A binder for this DUF4440 domain-containing protein from Bacteroidota faces a mixed chemical problem. The site combines greasy and aromatic side chains on strands and helices with loops carrying both positive and negative charges. Covering the first kind without stranding the second takes a careful arrangement of polar and nonpolar groups.

Target sequence: MLLMVSYNHLLKIIKKERFMIYSLSNFINTSINQFFCNLTQLFKNLNNNPMKQLLATVLLIISGFSCINNNPQELIDEDRMFSKFSKAHGMNKAFIEFAHDSAVILRDHSMPVVGIGQLSKLYSRPDTSFSLIWEPLYGAIARSGDLGYTYGTYTLKLTDSVAYGTYVTIWRKTPKGWKFVLDTGNDGLAE

Starting design: MTKAEKDAEQMLKNNPDATEEEIEQELRRRFDDGDIDDQMFQPLLIIFRQPVRRRRRRREDDD

Predicted starting complex, target first:
């Protein structure tokens, strides 16, 4: 009951943010885009005040120009939300919620798991006997603005046992926000 | 976890000297028998094949 309420609340927050971003971007035009991109970046680099960032965004919308923002922090934050969702609601729900329809998971000693249909079957059990959380260490977004990757370390817990490793997640930006298209990892850290 | 999954976990805990190959073979056998499923195979493998020092070295030797 409480996990379901937290899950729905977190989902509502994520969907609201993504809907607002895509709704606003539909009114953007490119003729003076570079000028407003530079201004928006300046506001983000100074003090990082949310009201200043909102104002810059509103100004871009009023002008009818879009800013293709390739700031990797956007993708790092998305990956952190993915990890936070996994902690709160379990890996199965997280991987389904954040997956692109064409997503691929690579696992040791297994053929690739390809597409949301196969992922949904793999992650269909409601049991969360184990937890998977991770911390992004780095992110990058391609010049196109619609493809990027994150990598970092993960923690896997099962009852009183724990394991660590590294991972990489590749993301594509869609009208609904960032969705992962490939996820894989390696077990073990030094030592 | 199901009873069979808990039994697999306990068997691995009881055999801390098992090699990585032995762990994989045991998990593969239990998977083939239907005692663990595809989703539990990977967490059990990842957890119990890491790291060998936790299985055998005495804690005093590390100090």
């Amino acid at each position: 009951m409480l996990l379901m309420v937290s899950y729905n609340h977190l989902l509502k927050i994520i969907k609201k943010e993504r809907f607002m971003i895509y709704s606003l971007s539909n009114f953007i035009n490119t003729s003076i885009n570079q000028f407003f991109c530079n201004l928006t970046q300046l506001f983000k680099n100074l003090n990082n005040n949310p009201m200043k960032q909102l104002l810059a965004t509103v100004l871009l919308i009023i002008s009818g120009f879009s800013c293709i923002n390739n700031n990797p922090q956007e993708l790092i934050d998305e990956d952190r939300m993915f990890s936070k969702f996994s902690k709160a609601h379990g890996m199965n729900k997280a991987f389904i919620e954040f997956a692109h329809d064409s997503a691929v998971i690579l696992r040791d000693h297994s053929m690739p798991v390809v597409g949301i249909g196969q992922l949904s079957k793999l992650y269909s059990r409601p049991d969360t006997s184990f937890s998977l959380i991770w911390e992004p260490l780095y992110g990058a977004i391609a010049r196109s603005g619609d493809l990027g990757y994150t990598y970092g370390t993960y923690t896997l817990k099962l009852t009183d046992s724990v394991a660590y490793g590294t991972y990489v997640t590749i993301w594509r930006k869609t009208p609904k926000g960032w969705k992962f298209v490939l996820d894989t990892g390696n077990d073990g850290l030094a030592e | 976890m199901t009873k069979a999954e808990k039994d697999a976990e306990q068997m691995l805990k009881n055999n801390p000297d098992a090699t990585e190959e032995e762990i994989e073979q045991e998990l593969r056998r239990r998977f083939d028998d239907g005692d663990i499923d595809d989703q539990m195979f990977q967490p059990l493998l990842i957890i119990f094949r890491q790291p060998v020092r936790r299985r055998r070295r005495r804690r005093e030797d590390d100090d």

The design is a 63-residue minibinder that meets the target mainly through its third helix. Every residue mentioned with a number above 63 belongs to the target. Nothing here is measured in a lab: structures and outcomes alike are computed. Each variant is built on the running best, initially the starting design.

## D38Y/I46D

Does D38Y/I46D reduce the binder's affinity for the target?

Prediction: Yes, sharply.

In the third helix, D38 forms a salt bridge with target R107 and rests against L122, while I46 lies on L156. Tyrosine gives up the charge pairing, and aspartate brings a charge to a greasy neighbour. Either could hurt, but the variant has no reliable pose to inspect.

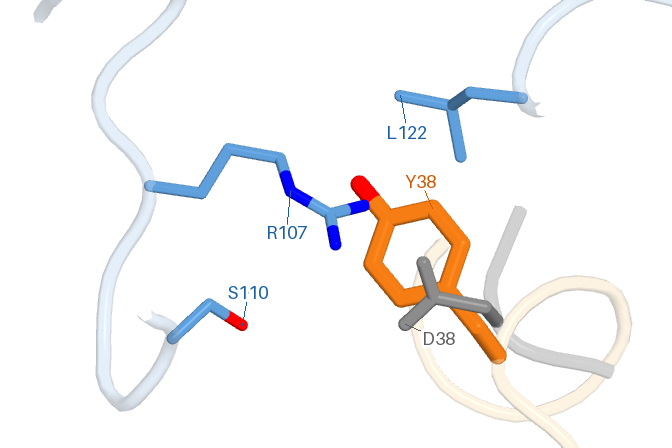
D38Y near target R107, S110 and L122, laid onto the earlier design's pose, with the old side chain gray, the new one orange and target residues blue. These views use one predicted model apiece and draw its polar contacts as dashes; only those that persist from model to model count as bonds in the text.

## L45F/I47V

Which binds more strongly, L45F/I47V or the running best?

Prediction: The running best, by a wide margin.

L45 only grazes target H109, whereas I47 nestles among L156, L158, S161 and A163. Valine might underfill that space, or phenylalanine might crowd the histidine loop. With the variant's placement uncertain, both remain guesses.

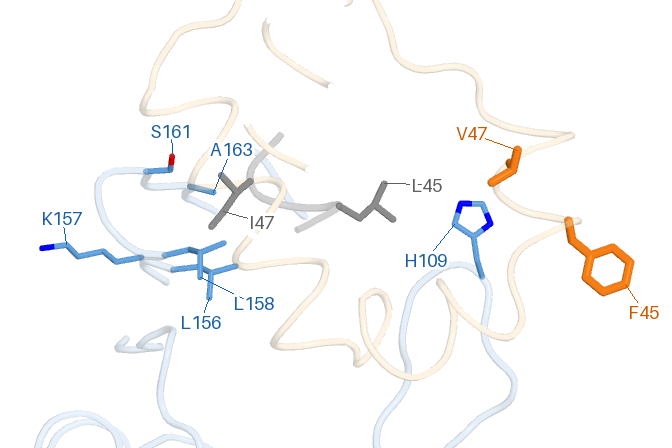
I47V and L45F, laid onto the earlier design's pose, with target H109, L156, L158 and A163.

## Q42E/Q50A

Is Q42E/Q50A worse at binding than the running best?

Prediction: Yes, worse.

Both third-helix glutamines hydrogen-bond to the target's backbone, Q42 at D108 and Q50 at Y164. Glutamate cannot donate a hydrogen bond, and alanine has no polar side chain. Losing these bonds is a plausible cause, though no dependable pose emerges.

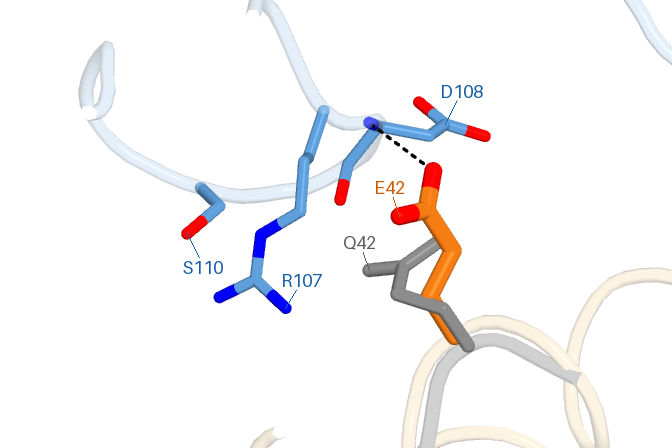
Q42E beside target R107, D108 and S110.

## E9L/P43I

Is E9L/P43I favourable or unfavourable for binding?

Prediction: Strongly favourable.

E9, in the first helix, touches target L158 and hydrogen-bonds to T159, but sits near the like-charged D160. Leucine removes that charge and merely brushes the area. In the third helix, P43 contacts F130 and L156, while its replacement isoleucine contacts F130 and L158.

Less repulsion, better nonpolar packing and a helix relieved of a proline could all contribute. Both substitutions carry forward as the running best.

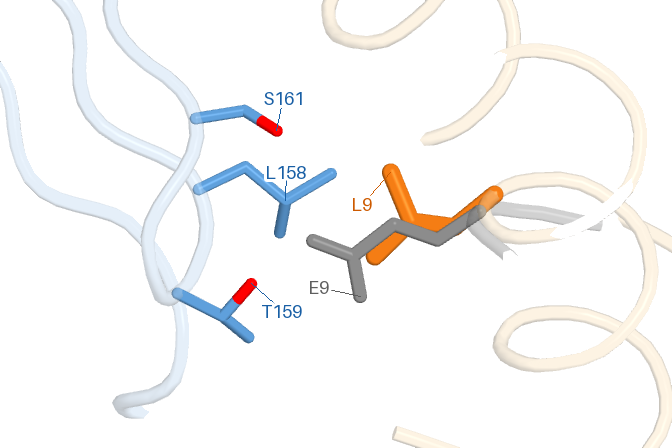
E9L beside target L158, T159 and S161.

## M40E/L45F

Does M40E/L45F weaken binding?

Prediction: Yes, severely.

M40 in the third helix now leans on target L158. Glutamate abandons that contact for a salt bridge with R125. F45 presses more closely on H109 than leucine does, and I47 loses A163. The new contacts seem a poor exchange for nonpolar packing, although L45F, present in an earlier large drop, is also suspect.

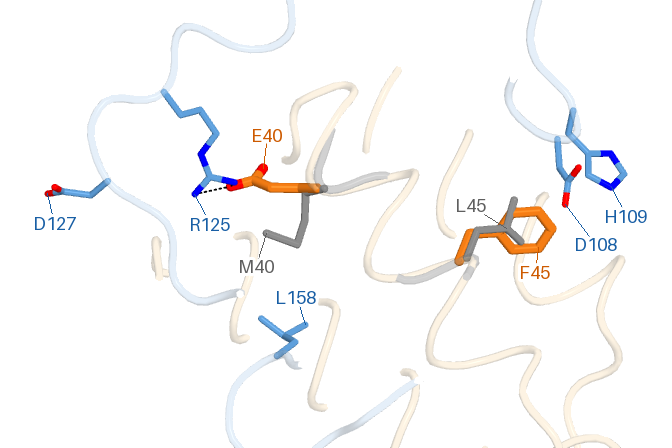
M40E and L45F with target H109, R125 and L158.

## D38Y/I47F

How does D38Y/I47F rank against the running best for binding?

Prediction: They look equivalent.

Y38 trades the R107 salt bridge for packing against target V113, L122 and Y123. F47 keeps the isoleucine's neighbours and adds V162, while binder K13 loses its bridge to D160. Gains and losses may cancel. Tolerance of tyrosine here casts suspicion on I46D in the first variant, though the backgrounds differ.

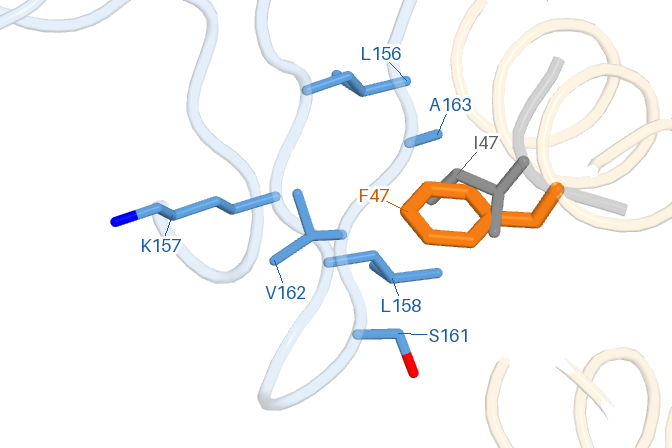
I47F among target L156, L158, S161, V162 and A163.

## D33N/I43A

Does D33N/I43A bind less well than the running best?

Prediction: Yes, less well.

Position 33, in the second helix, has no lasting target contact as either residue. Shrinking I43 to alanine keeps target F130 but loses L158. That points to position 43, where a methyl group seems too small to span the hydrophobic patch.

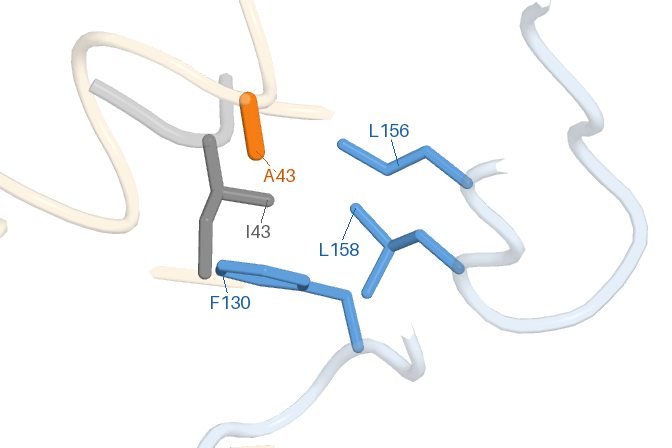
I43A with target F130, L156 and L158.

## E5R/E24L

Does E5R/E24L help or hinder binding?

Prediction: Neither; it looks neutral.

E5, in the first helix, pairs with target R125 but lies near D127. Arginine switches partners, pairing with D127 and hydrogen-bonding to S129. A loop offering both charges can apparently accommodate either. In the second helix, L24 rests on H109 as glutamate does.

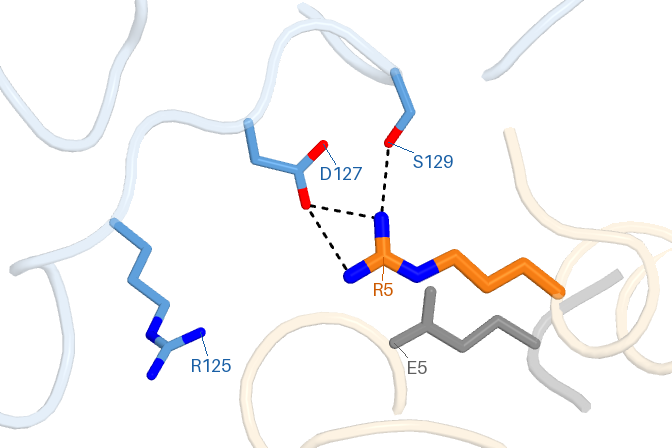
E5R with target R125, D127 and S129.

## E24I/F41R

Does E24I/F41R lower affinity?

Prediction: No, it stays about the same.

Isoleucine preserves position 24's contact with target H109. F41, in the third helix, has no steady partner in this pose, and arginine there approaches the like-charged R107. Q42 also loses its hydrogen bond to D108. The contacts do not explain why these apparent costs go unpunished.

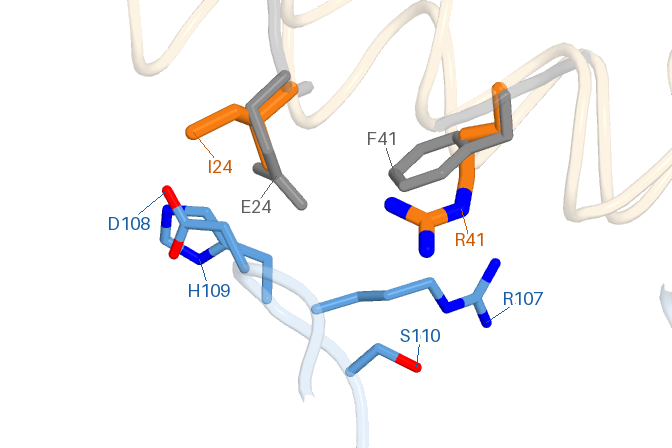
F41R and E24I near target R107, D108, H109 and S110.

## E24K/D38L

Which is the stronger binder, E24K/D38L or the running best?

Prediction: Neither stands out.

K24 lets go of target H109, though binder F41 now touches it. L38 stays against L122 without the salt bridge to R107. As with tyrosine, this suggests that position 38 can do without its charge.

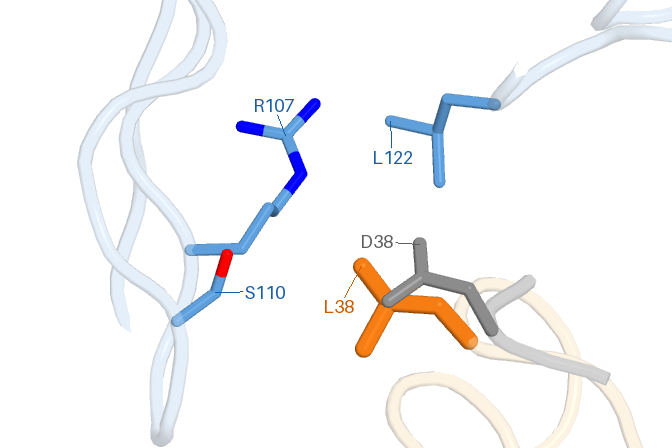
D38L with target R107, S110 and L122.

## K13F/E24P

Is K13F/E24P a poorer binder than the running best?

Prediction: Yes, far poorer.

Phenylalanine cannot replace the salt bridge from first-helix K13 to target D160. Proline at 24, where glutamate touches H109, may distort the second helix. Since that bridge and that contact have each vanished elsewhere without a net cost, structural disruption is plausible, but no trustworthy pose is available to check.

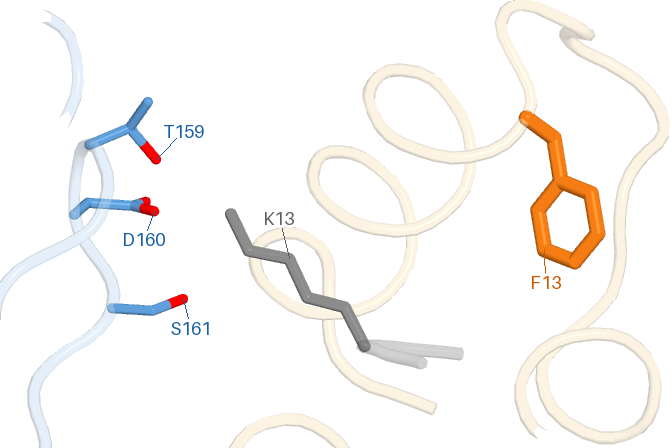
K13F, laid onto the earlier design's pose, near target T159, D160 and S161.

## L9R/D37N

Is L9R/D37N good or bad for binding?

Prediction: Unfavourable.

Where leucine makes only glancing contact, R9 hydrogen-bonds to target T159 and S161 and pairs with D160. However, N37, in the loop before the third helix, surrenders aspartate's salt bridge to R125, and binder L44 leaves L158. The added polar bonds, which must compete with water, may not cover those losses.

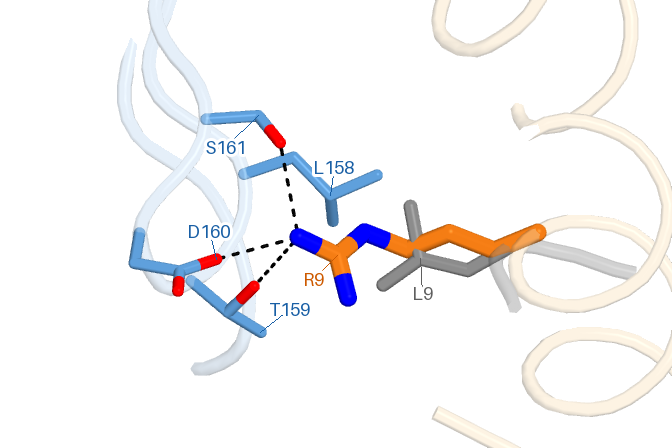
L9R with target L158, T159, D160 and S161.

## E24Q/Q39F

Does E24Q/Q39F cost the binder affinity?

Prediction: Yes, a great deal.

Q24 keeps touching target H109 and hydrogen-bonds to it. Q39, early in the third helix, hydrogen-bonds to N92; phenylalanine instead wedges among M91, L122, Y123, R125 and F130. Meanwhile M40 and L44 lose L158, and I47 loses A163. Position 24 tolerates several replacements, so the likelier explanation is that the ring sacrifices a polar anchor and shifts the helix.

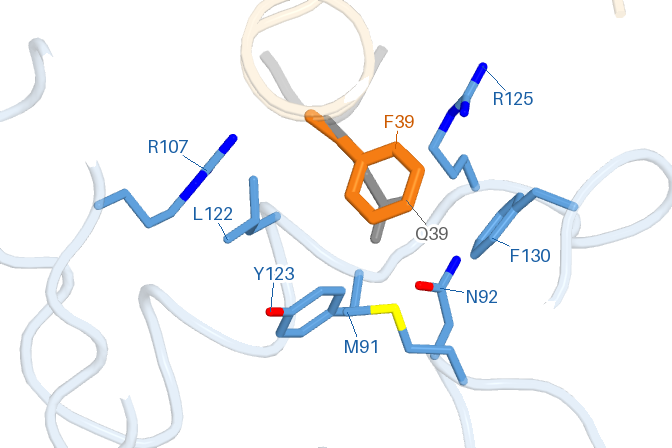
Q39F among target M91, N92, L122, Y123, R125 and F130.

## M40L/I43M

Which holds the target more tightly, M40L/I43M or the running best?

Prediction: The running best.

L40 retains target L158 and adds F130. M43 keeps F130 and reaches M91 and L156 but leaves L158, as does L44, and I47 loses A163. Both substitutions preserve hydrophobicity, so shape may matter, with flexible methionine perhaps fitting less well than branched isoleucine.

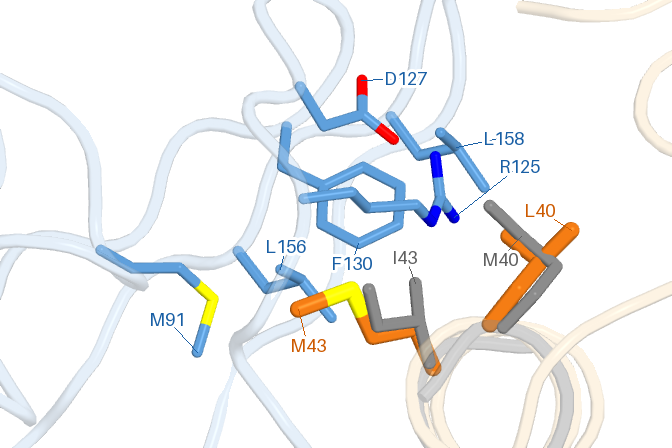
I43M and M40L with target M91, F130, L156 and L158.

## D38E/P51L

Is D38E/P51L worse at binding than the running best?

Prediction: No, it's better.

E38 keeps target L122 but drops the R107 salt bridge. Position 51 has no persistent target contact before or after, yet nearby I47 gains V162 and Q50 gains D187. Removing the proline may let the third helix settle along the target, although the two effects are not separated. Both substitutions join the running best.

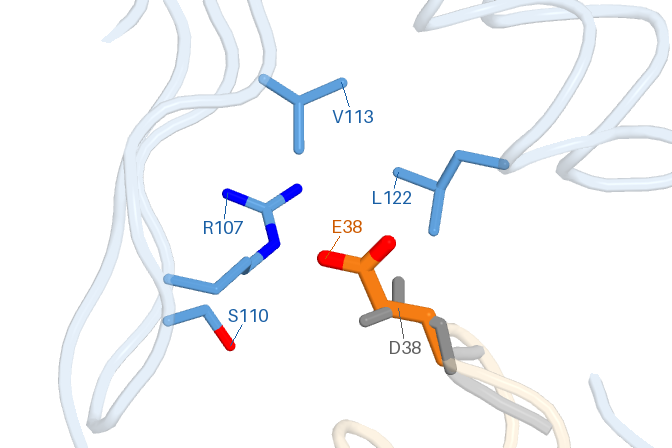
D38E with target R107, S110, V113 and L122.

## D37V/R49E

Is D37V/R49E favourable or unfavourable for binding?

Prediction: Unfavourable.

Two salt bridges go: D37 with target R125, and third-helix R49 with D108. Valine finds no regular partner, while E49 sits against the like-charged D187. Placing an acid in this acidic region probably compounds the losses.

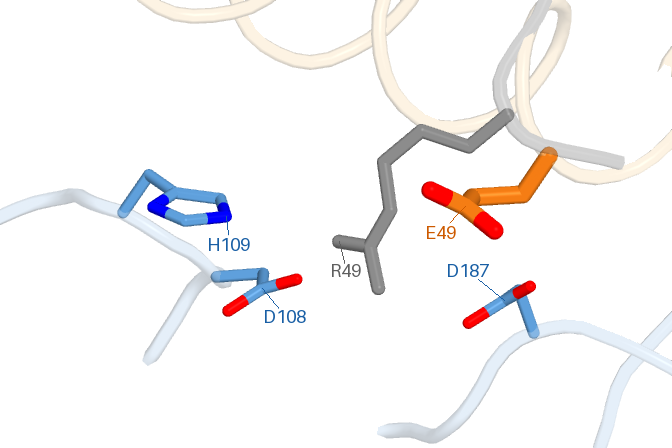
R49E with target D108, H109 and D187.

## D37Y/R54K

Does D37Y/R54K reduce affinity?

Prediction: No, it is essentially unchanged.

Y37 also forfeits the salt bridge, but lies against target L122 and R125 and hydrogen-bonds to S124 and the K121 backbone. These contacts may compensate in a way asparagine and valine cannot. Late in the third helix, K54 lacks arginine's hydrogen bond to the V162 backbone.

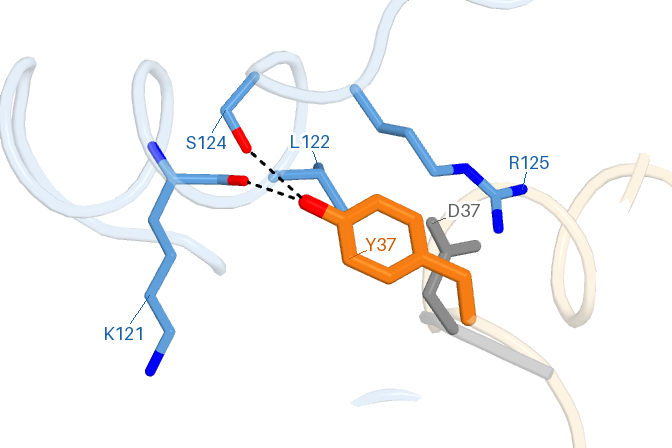
D37Y with target K121, L122, S124 and R125.

## E5P/R49F

How does E5P/R49F compare with the running best for binding?

Prediction: The running best binds more strongly.

P5 loses the salt bridge to target R125 and may unsettle the first helix. F49 exchanges the D108 bridge for packing on H109. Both replacements of R49 accompany a decline, suggesting that its positive charge matters, though neither is tested alone.

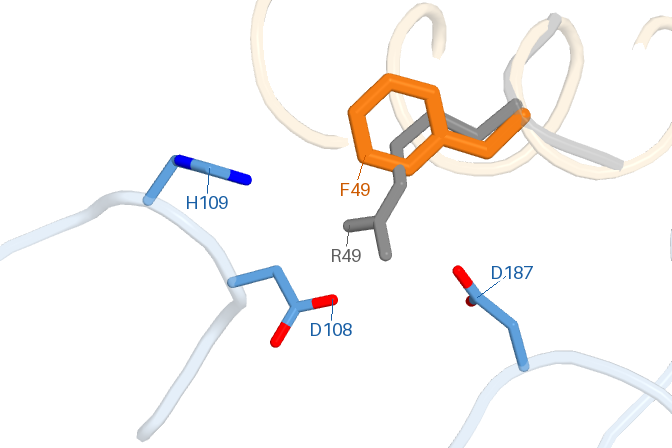
R49F with target D108, H109 and D187.

## What the target wants

The overall best is E9L/D38E/P43I/P51L, with a confidently modelled interface and far stronger predicted binding than the start.

Final design: MTKAEKDALQMLKNNPDATEEEIEQELRRRFDDGDIDEQMFQILLIIFRQLVRRRRRRREDDD

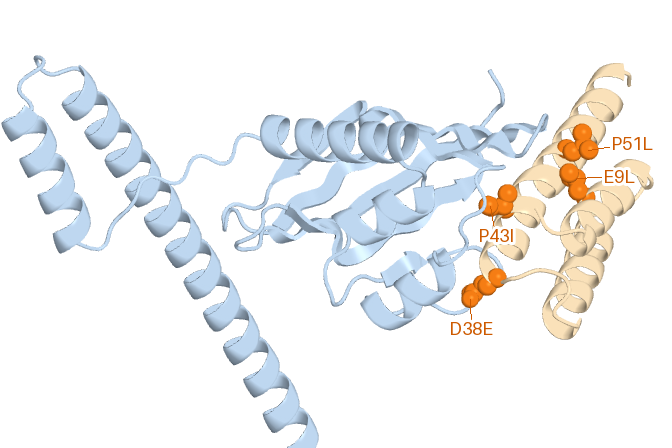
The whole final complex, with the target pale blue, the binder pale orange and side chains that differ from the start as orange spheres.

The predictions favour a continuous third helix presenting M40, I43, L44, I46 and I47 to the target's nonpolar patch around F130, L156, L158 and A163. Isoleucine looks best among the residues tried at 43, while 47 can accept an aromatic ring. Both gains include removing a proline from this helix, and the larger also removes an acid near target D160.

Around that core, they favour glutamine at 39 for target N92, a hydrogen-bond donor at 50 for the Y164 backbone, and arginine at 49 for D108. Position 37 seems to need either an acid for R125 or a side chain, such as tyrosine, that supplies other contacts. Positions 24 and 38 are more permissive.

The predictions argue against acids at 40, 46 or 49, phenylalanine at 39 or 45, smaller side chains at 43 or 47, and new prolines in helices. Because every substitution comes paired with another, these preferences are inferences, but they suggest that extra contacts are seldom worth disturbing the third helix's fit.